An antibody against this site on the head-closure protein of an unclassified Caudoviricetes virus faced a mixed chemical problem. The strands and loops there carried acidic groups, which are costly to strip of water, right beside tyrosines, prolines and aliphatic side chains.

Target sequence: MSRREAKYYRSTFTLWRVTGTDEYGDSSYSEPINMMCQFKQGGSTKYTDARGREFQPQSTIWTELRTLSGDLIELPKFGDLIAIGTSDSPYPIGAYPVATTQINDVAIYDDIPDYMIMTG

Starting Fv: VH: QVQLVQSGAEVKKPGASVKVSCKASGYTFTTYYLHWVRQAPGQGLEWIGYIPPKSKSPYYNQKFKNRVTMTRDTSTSTAYMELSRLRSEDTAVYYCARNRFSSKSKKAAFDIWGQGTTLTVSS VL: DIQMTQSPSSLSASVGDRVTITCKASQSLDLNGEKVLNWYQQKPGKAPKLLIYAASNLQSGVPSRFSGSGSGTDFTLTISPVQAEDFATYYCQQLLSLPETFGAGTKLELK

Predicted starting complex, target first:
């Protein structure tokens, strides 16, 4: 874990990646991935997702996409699920879909970009 | 139609190993977690672990002290659970179960169970 | 680990009775508005059968005389009215945290 992660990103979120679709039209998911972040819940501001739909975020998450063990992962996609906090469950119970992702900033001094993820 | 069919009853001596099979039919094997649960005579249900649908990284209840190995063969839609260094306390019925997660309702449960495989461990 | 305590361990009832079975978890099973608790029925010599998922939702094909309620650490399965085919053992299960755990069971017997 980098010194910056320990000082700046003091919260955790959990990501489950979509891995397929079942016979009932439901998605299947990966095992949970726990990552460091800062976050806020809710808000009244409406945003537009990548498909042009309006939404209000359930959570807004700032992260370097680094796991608790220090591994960097790829940006979450539409259909992936996120919950605030740490989970070891293989099932994303109570998680919310990724609505938007963006590169918030490229940290010049350490070459690790910041990402902002909104769930909706 | 949707079913899990397990291998037949086994009788083993202490120190031996057993490998139980669980064949899935009527659904896409690679989209659901399979769990293993056992039940000793007159006792309740005890969770052993799971094997993810596409990953080769099972999760085991620590209670089994690395005596359990779970594998799968996607070409035959069959999951396997092997238990080694058997003891008389391992005498139980062993079940496989499908855990269905509904992404729309965000709820999970063991909706389909195998018929069970009886293991007797006796000297 | 989350411990699941069922009570009573057994009870006797007649056909037509109202029966209540409880399950208490060692920590809250609420997660983002979901209640991560299921109920199963098991008859002798048979595999368990899903009755209730997420505390209060009936599995398809389960009669409406079964109902589930509760939140946090305290959950209840109710059978009203009890029928002859309901004499069985009932288990609660939590899926919030690994290892997944079951209650010890409640045996419902004919009085």
């Amino acid at each position: 874990m980098s010194r910056r992660e320990a000082k700046y990103y003091r919260s955790t979120f959990t990501l489950w990646r979509v891995t397929g679709t079942d016979e009932y039209g439901d998605s299947s998911y990966s095992e949970p991935i726990n990552m460091m972040c800062q976050f806020k819940q809710g808000g009244s501001t409406k945003y537009t997702d990548a498909r042009g739909r309006e939404f209000q975020p359930q959570s807004t998450i700032w992260t370097e996409l680094r796991t608790l063990s220090g591994d960097l992962i790829e940006l979450p996609k539409f259909g992936d699920l996120i919950a605030i906090g740490t989970s070891d469950s293989p099932y994303p119970i109570g998680a919310y879909p990724v609505a938007t992702t963006q590169i918030n900033d490229v940290a010049i001094y350490d070459d690790i970009p910041d990402y902002m993820i909104m769930t909706g | 139609q949707v079913q899990l069919v397990q291998s037949g009853a086994e009788v083993k001596k202490p120190g031996a190993s057993v490998k139980v099979s669980c064949k899935a039919s009527g659904y896409t094997f690679t989209t659901y977690y399979l769990h293993w649960v056992r039940q000793a005579p007159g006792q309740g249900l005890e969770w052993i672990g799971y094997i993810p649908p596409k990953s080769k990284s099972p999760y085991y209840n620590q209670k089994f002290k690395n005596r359990v190995t779970m594998t799968r063969d996607t070409s035959t839609s069959t999951a396997y659970m092997e238990l080694s260094r058997l003891r008389s306390e391992d005498t139980a019925v062993y079940y496989c179960a499908r855990n269905r997660f509904s992404s729309k309702s965000k709820k999970a449960a063991f909706d389909i169970w195998g018929q069970g495989t009886t293991l007797t461990v006796s000297s | 680990d989350i411990q699941m305590t069922q009570s009573p361990s057994s009870l006797s009832a007649s056909v037509g009775d109202r029966v209540t079975i409880t399950c208490k978890a060692s920590q809250s099973l609420d997660l983002n508005g979901e209640k991560v608790l299921n109920w199963y029925q098991q008859k002798p010599g048979k595999a368990p059968k899903l009755l209730i998922y997420a505390a209060s939702n009936l599995q398809s094909g389960v009669p409406s005389r079964f109902s589930g309620s509760g939140s946090g650490t305290d959950f209840t399965l109710t059978i009203s009215p009890v029928q002859a085919e309901d004499f069985a053992t009932y288990y609660c299960q939590q899926l919030l945290s690994l290892p997944e755990t079951f209650g010890a069971g409640t045996k419902l017997e004919l009085k």

All structures and binding outcomes here came from computation, and none from experiment. H: and L: mark the binder's heavy and light chains, unprefixed residues belong to the target, and numbering is sequential along each chain.

The first variant changed H:serine 55 to glycine, with no predicted effect on binding. Neither residue kept a steady contact with the target from this CDR-H2 position, so the hydroxyl apparently had little to contribute. The starting design remained the current lead.

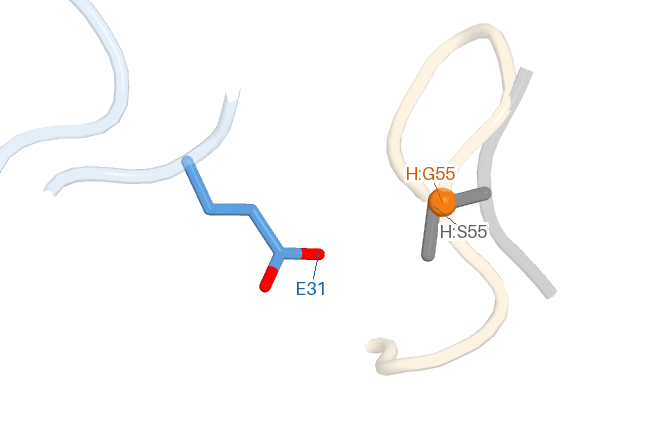
H:serine 55 to glycine near Glu31, with the old side chain in gray, the new residue in orange and the target in blue. The close-ups each come from a single predicted structure, whose polar contacts are dashed; the discussion ignores those that don't recur across predictions.

Predicted affinity after H:arginine 98 to lysine and L:asparagine 32 to phenylalanine was essentially unchanged. Neither residue at H:98 engaged the target consistently. In CDR-L1, L:Asn32 had rested on Gly94 and hydrogen-bonded to its backbone, whereas the phenyl ring lay against Ala83, Ile84 and Gly94 without that bond. Elsewhere, H:Thr31 and H:Lys104 reached Asp26 and L:Glu100 bonded to Tyr91, while L:Leu98 lost its packing against Asp88. Gains and losses may have cancelled, and neither edit was kept.

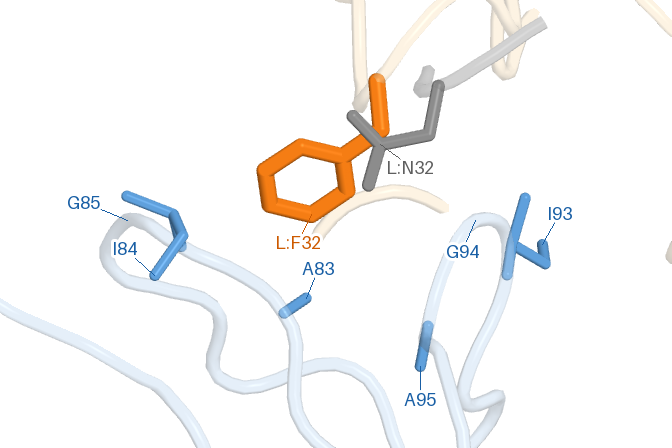
L:asparagine 32 to phenylalanine, with Ala83, Ile84 and Gly94.

When it came to L:leucine 98 to histidine, modelled binding stayed about where it was. The CDR-L3 leucine had packed against Asp88 and Pro90, with its backbone hydrogen-bonded to Asp88. Histidine only grazed Asp88, Ser89 and Pro90, though a new bond from H:Tyr33 to Glu31 may have compensated. Leucine stayed.

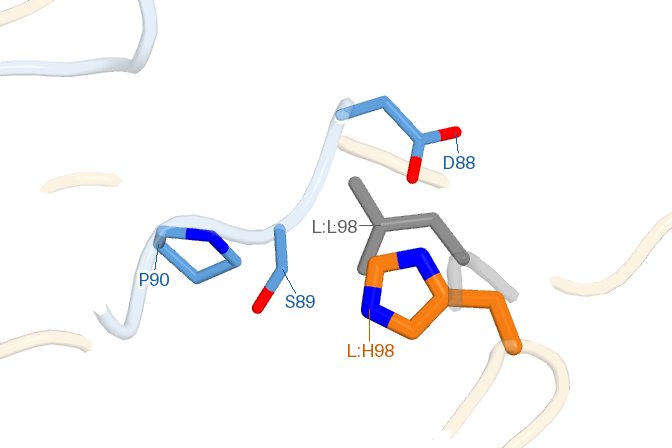
L:leucine 98 to histidine beside Asp88, Ser89 and Pro90.

Once the binder acquired H:threonine 31 to arginine and H:lysine 106 to phenylalanine, the complex was predicted to be less stable. H:Thr31 had sat against Asp22, and H:Lys106 had brushed the loop from Pro92 to Ala95. The variant could not be placed reliably on the target, leaving no new contacts to explain the loss. Either bulky replacement could have been responsible, and both were dropped.

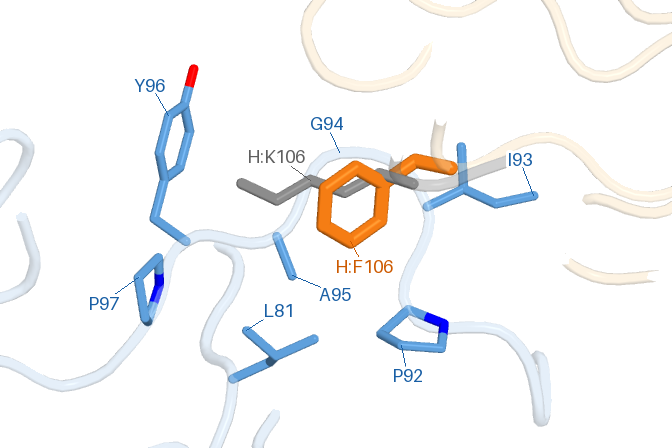
H:lysine 106 to phenylalanine, with Leu81 and the stretch from Pro92 to Pro97.

Given H:phenylalanine 101 to valine, computed binding dropped sharply. This CDR-H3 ring had lain against Tyr29, Tyr91, Pro92 and Ile93, spanning a target strand and the neighbouring loop. With valine, no convincing binding arrangement emerged. A short, branched side chain probably could not cover that broad, largely nonpolar surface, and phenylalanine was retained.

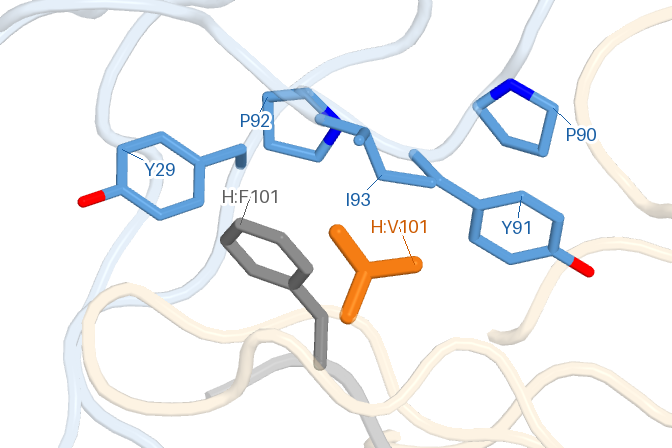
H:phenylalanine 101 to valine among Tyr29, Tyr91, Pro92 and Ile93.

Owing to L:glutamate 100 to tyrosine, the modelled complex strengthened. The CDR-L3 glutamate had hardly reached Tyr91, whereas tyrosine packed against it. A neutral ring plausibly suited that aromatic neighbour better than a carboxylate that prefers water. The gain came even though H:Ala108 left Tyr91 and L:Leu98 lost its backbone bond to Asp88. This variant became the current lead.

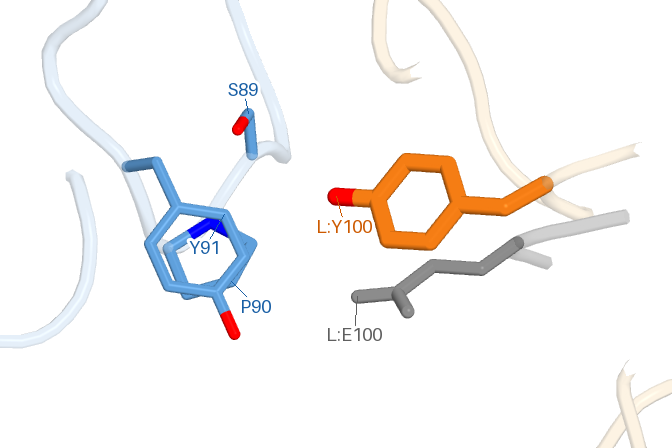
L:glutamate 100 to tyrosine beside Ser89, Pro90 and Tyr91.

Changing H:serine 102 to glycine was predicted to be highly unfavorable. The serine had only skimmed Asp26, yet the glycine variant had no dependable placement on the target. The contacts did not explain so large a loss. Glycine may have loosened the CDR-H3 backbone next to H:Phe101. The current lead kept its serine.

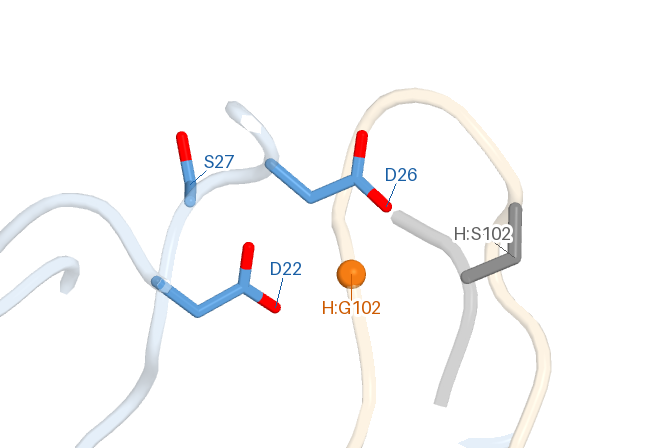
H:serine 102 to glycine, with Asp22, Asp26 and Ser27.

Expected affinity after H:arginine 100 to lysine was greatly reduced. The CDR-H3 arginine had formed a salt bridge with Asp26. Lysine found no lasting contact, and the hydrogen bond from H:Tyr32 to Asp22 disappeared too. Since the charge was conserved, arginine's longer reach and flat guanidinium group, which pairs well with a carboxylate, were the likely difference. The edit was discarded.

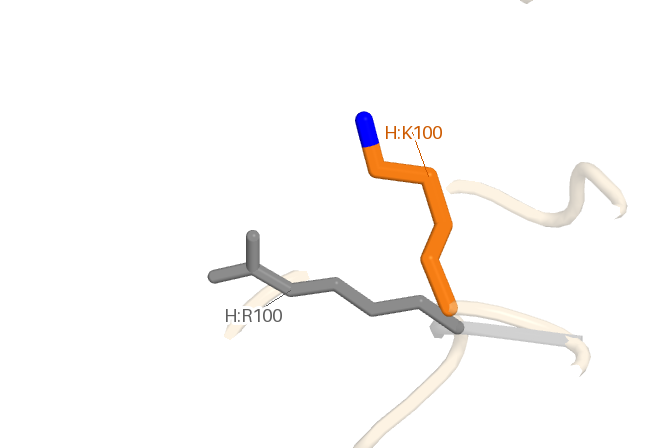
H:arginine 100 to lysine, with the old binder laid onto the new pose and no target residue close enough to draw.

As for H:proline 52 to asparagine together with H:serine 103 to tyrosine, predicted binding got much better. The CDR-H2 proline had no steady partner, whereas asparagine hydrogen-bonded to Glu31, as did H:Ser55. In CDR-H3, H:Ser103 had touched Ser27 and Tyr29 and bonded to the Ser27 backbone. Tyrosine instead stretched across Tyr29, Leu81 and Ala95 and bonded to the Ala95 backbone.

In addition, H:Ser102 bonded to Asp26 and L:Asn32 met Tyr96. The bond from H:Thr28 to Glu23 was lost, along with the packing of H:Phe101 against Ile93 and H:Lys106 against Leu81. Better polar pairing and broader packing could each have helped, and this variant could not separate them. Both edits entered the current lead.

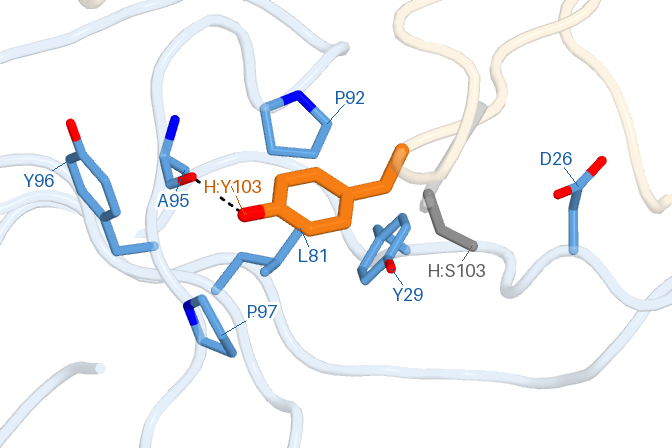
H:serine 103 to tyrosine, with Tyr29, Leu81 and Ala95.

With H:tyrosine 103 to glycine, the complex was expected to be far less stable. Glycine kept only a faint touch on Tyr29 and lost Leu81 and Ala95 altogether. Although H:Phe101 regained Ile93, L:Asn32 left Tyr96, L:Leu95 left Tyr91, and L:Glu34 lost its bond to the Gly94 backbone. Because H:Asn52 was still present, the result suggested that the tyrosine mattered in its own right, though glycine's flexibility may have added to the cost. Tyrosine stayed.

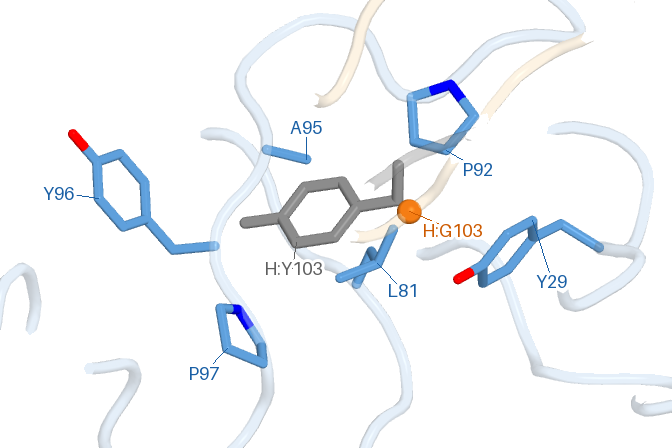
H:tyrosine 103 to glycine, with Tyr29, Leu81 and Ala95.

Computed binding, given L:glutamate 34 to tryptophan, rose. The CDR-L1 glutamate had leaned on Ile93 and hydrogen-bonded to the Gly94 backbone. Tryptophan gave up the bond and packed against both residues. Its broad indole probably made a better cover for an isoleucine and the open backbone of a glycine. The edit was carried into the current lead.

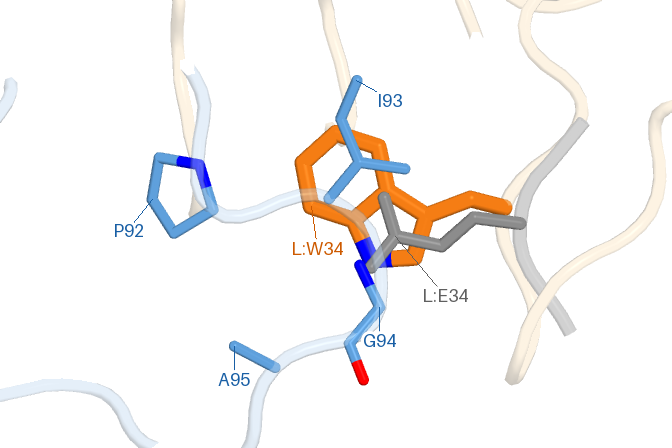
L:glutamate 34 to tryptophan beside Ile93 and Gly94.

After H:asparagine 99 to phenylalanine and H:tyrosine 103 to phenylalanine, the predicted complex held about as well as before. H:Phe99 still packed against Tyr91 but lacked asparagine's hydrogen bond to it. H:Phe103 kept its packing with Leu81 and Ala95 while losing Tyr29 and the Ala95 backbone bond. Meanwhile, the H:Thr28 backbone bonded to Glu23 and L:Leu95 left Tyr91. The ring at H:103 thus seemed more important than its hydroxyl, although one edit could have masked the other. Neither was adopted.

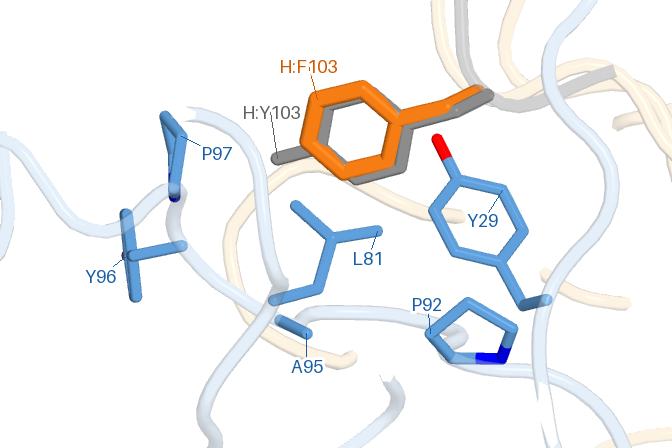
H:tyrosine 103 to phenylalanine, with Tyr29, Leu81 and Ala95.

Changing H:lysine 54 to serine had no appreciable effect on modelled binding. The CDR-H2 lysine had made only glancing contact with Thr19, and serine made none that persisted, so little seemed to be at stake. The current lead was unchanged.

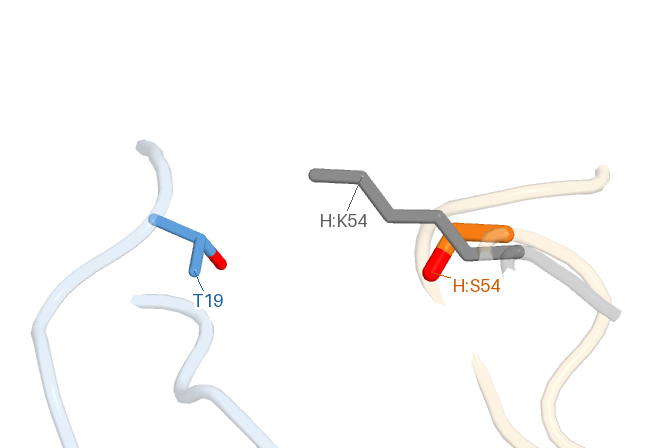
H:lysine 54 to serine near Thr19.

Predicted affinity after H:serine 57 to glycine was about the same. Both residues sat at the fringe of Glu31. H:Thr28 gained hydrogen bonding to Glu23 without evident benefit, and the edit was left out.

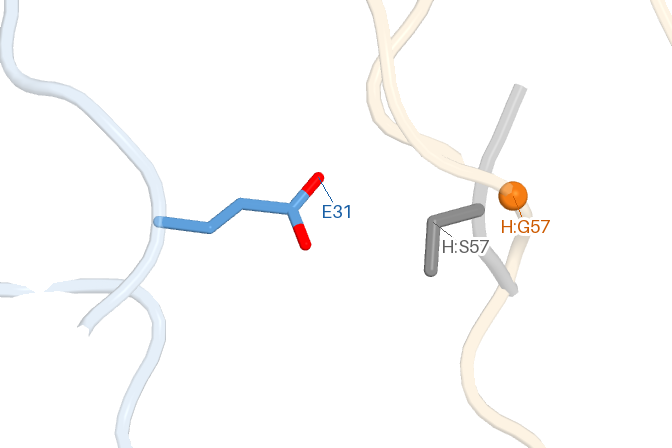
H:serine 57 to glycine near Glu31.

The best design overall combined L:glutamate 100 to tyrosine, H:proline 52 to asparagine, H:serine 103 to tyrosine and L:glutamate 34 to tryptophan. It was predicted to bind far better than the start, with a confidently modelled interface.

Final Fv: VH: QVQLVQSGAEVKKPGASVKVSCKASGYTFTTYYLHWVRQAPGQGLEWIGYINPKSKSPYYNQKFKNRVTMTRDTSTSTAYMELSRLRSEDTAVYYCARNRFSYKSKKAAFDIWGQGTTLTVSS VL: DIQMTQSPSSLSASVGDRVTITCKASQSLDLNGWKVLNWYQQKPGKAPKLLIYAASNLQSGVPSRFSGSGSGTDFTLTISPVQAEDFATYYCQQLLSLPYTFGAGTKLELK

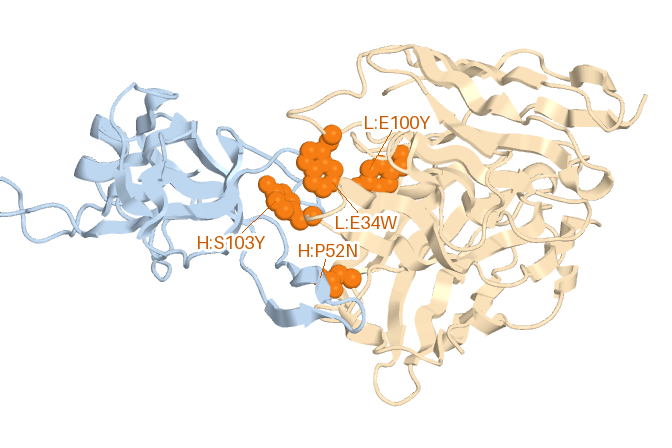
The whole final complex, with the target in pale blue, the binder in pale orange and side chains that differ from the start as orange spheres.

Overall, the predictions favored aromatic side chains over the target's Tyr91 to Ala95 loop and the adjoining strands: H:Phe101 against Tyr29, Tyr91 and Pro92, a ring at H:103 against Leu81 and Ala95, L:Tyr100 against Tyr91, and L:Trp34 against Ile93 and Gly94. At the acidic residues they favored specific polar partners, especially H:Arg100 and H:Ser102 at Asp26. H:Asn52 at Glu31 fitted that picture, though it was never tested alone.

The predictions argued against shrinking H:101, placing glycine at H:102 or H:103, treating lysine as a substitute for H:Arg100, or leaving glutamate at L:34 and L:100. Rings were no general remedy, since variants that included phenylalanine at L:32, H:99 or H:106 brought no predicted gain. The edits at H:54, H:55, H:57 and L:98 were tolerated, although H:Ser55 was varied only before it had gained its bond to Glu31.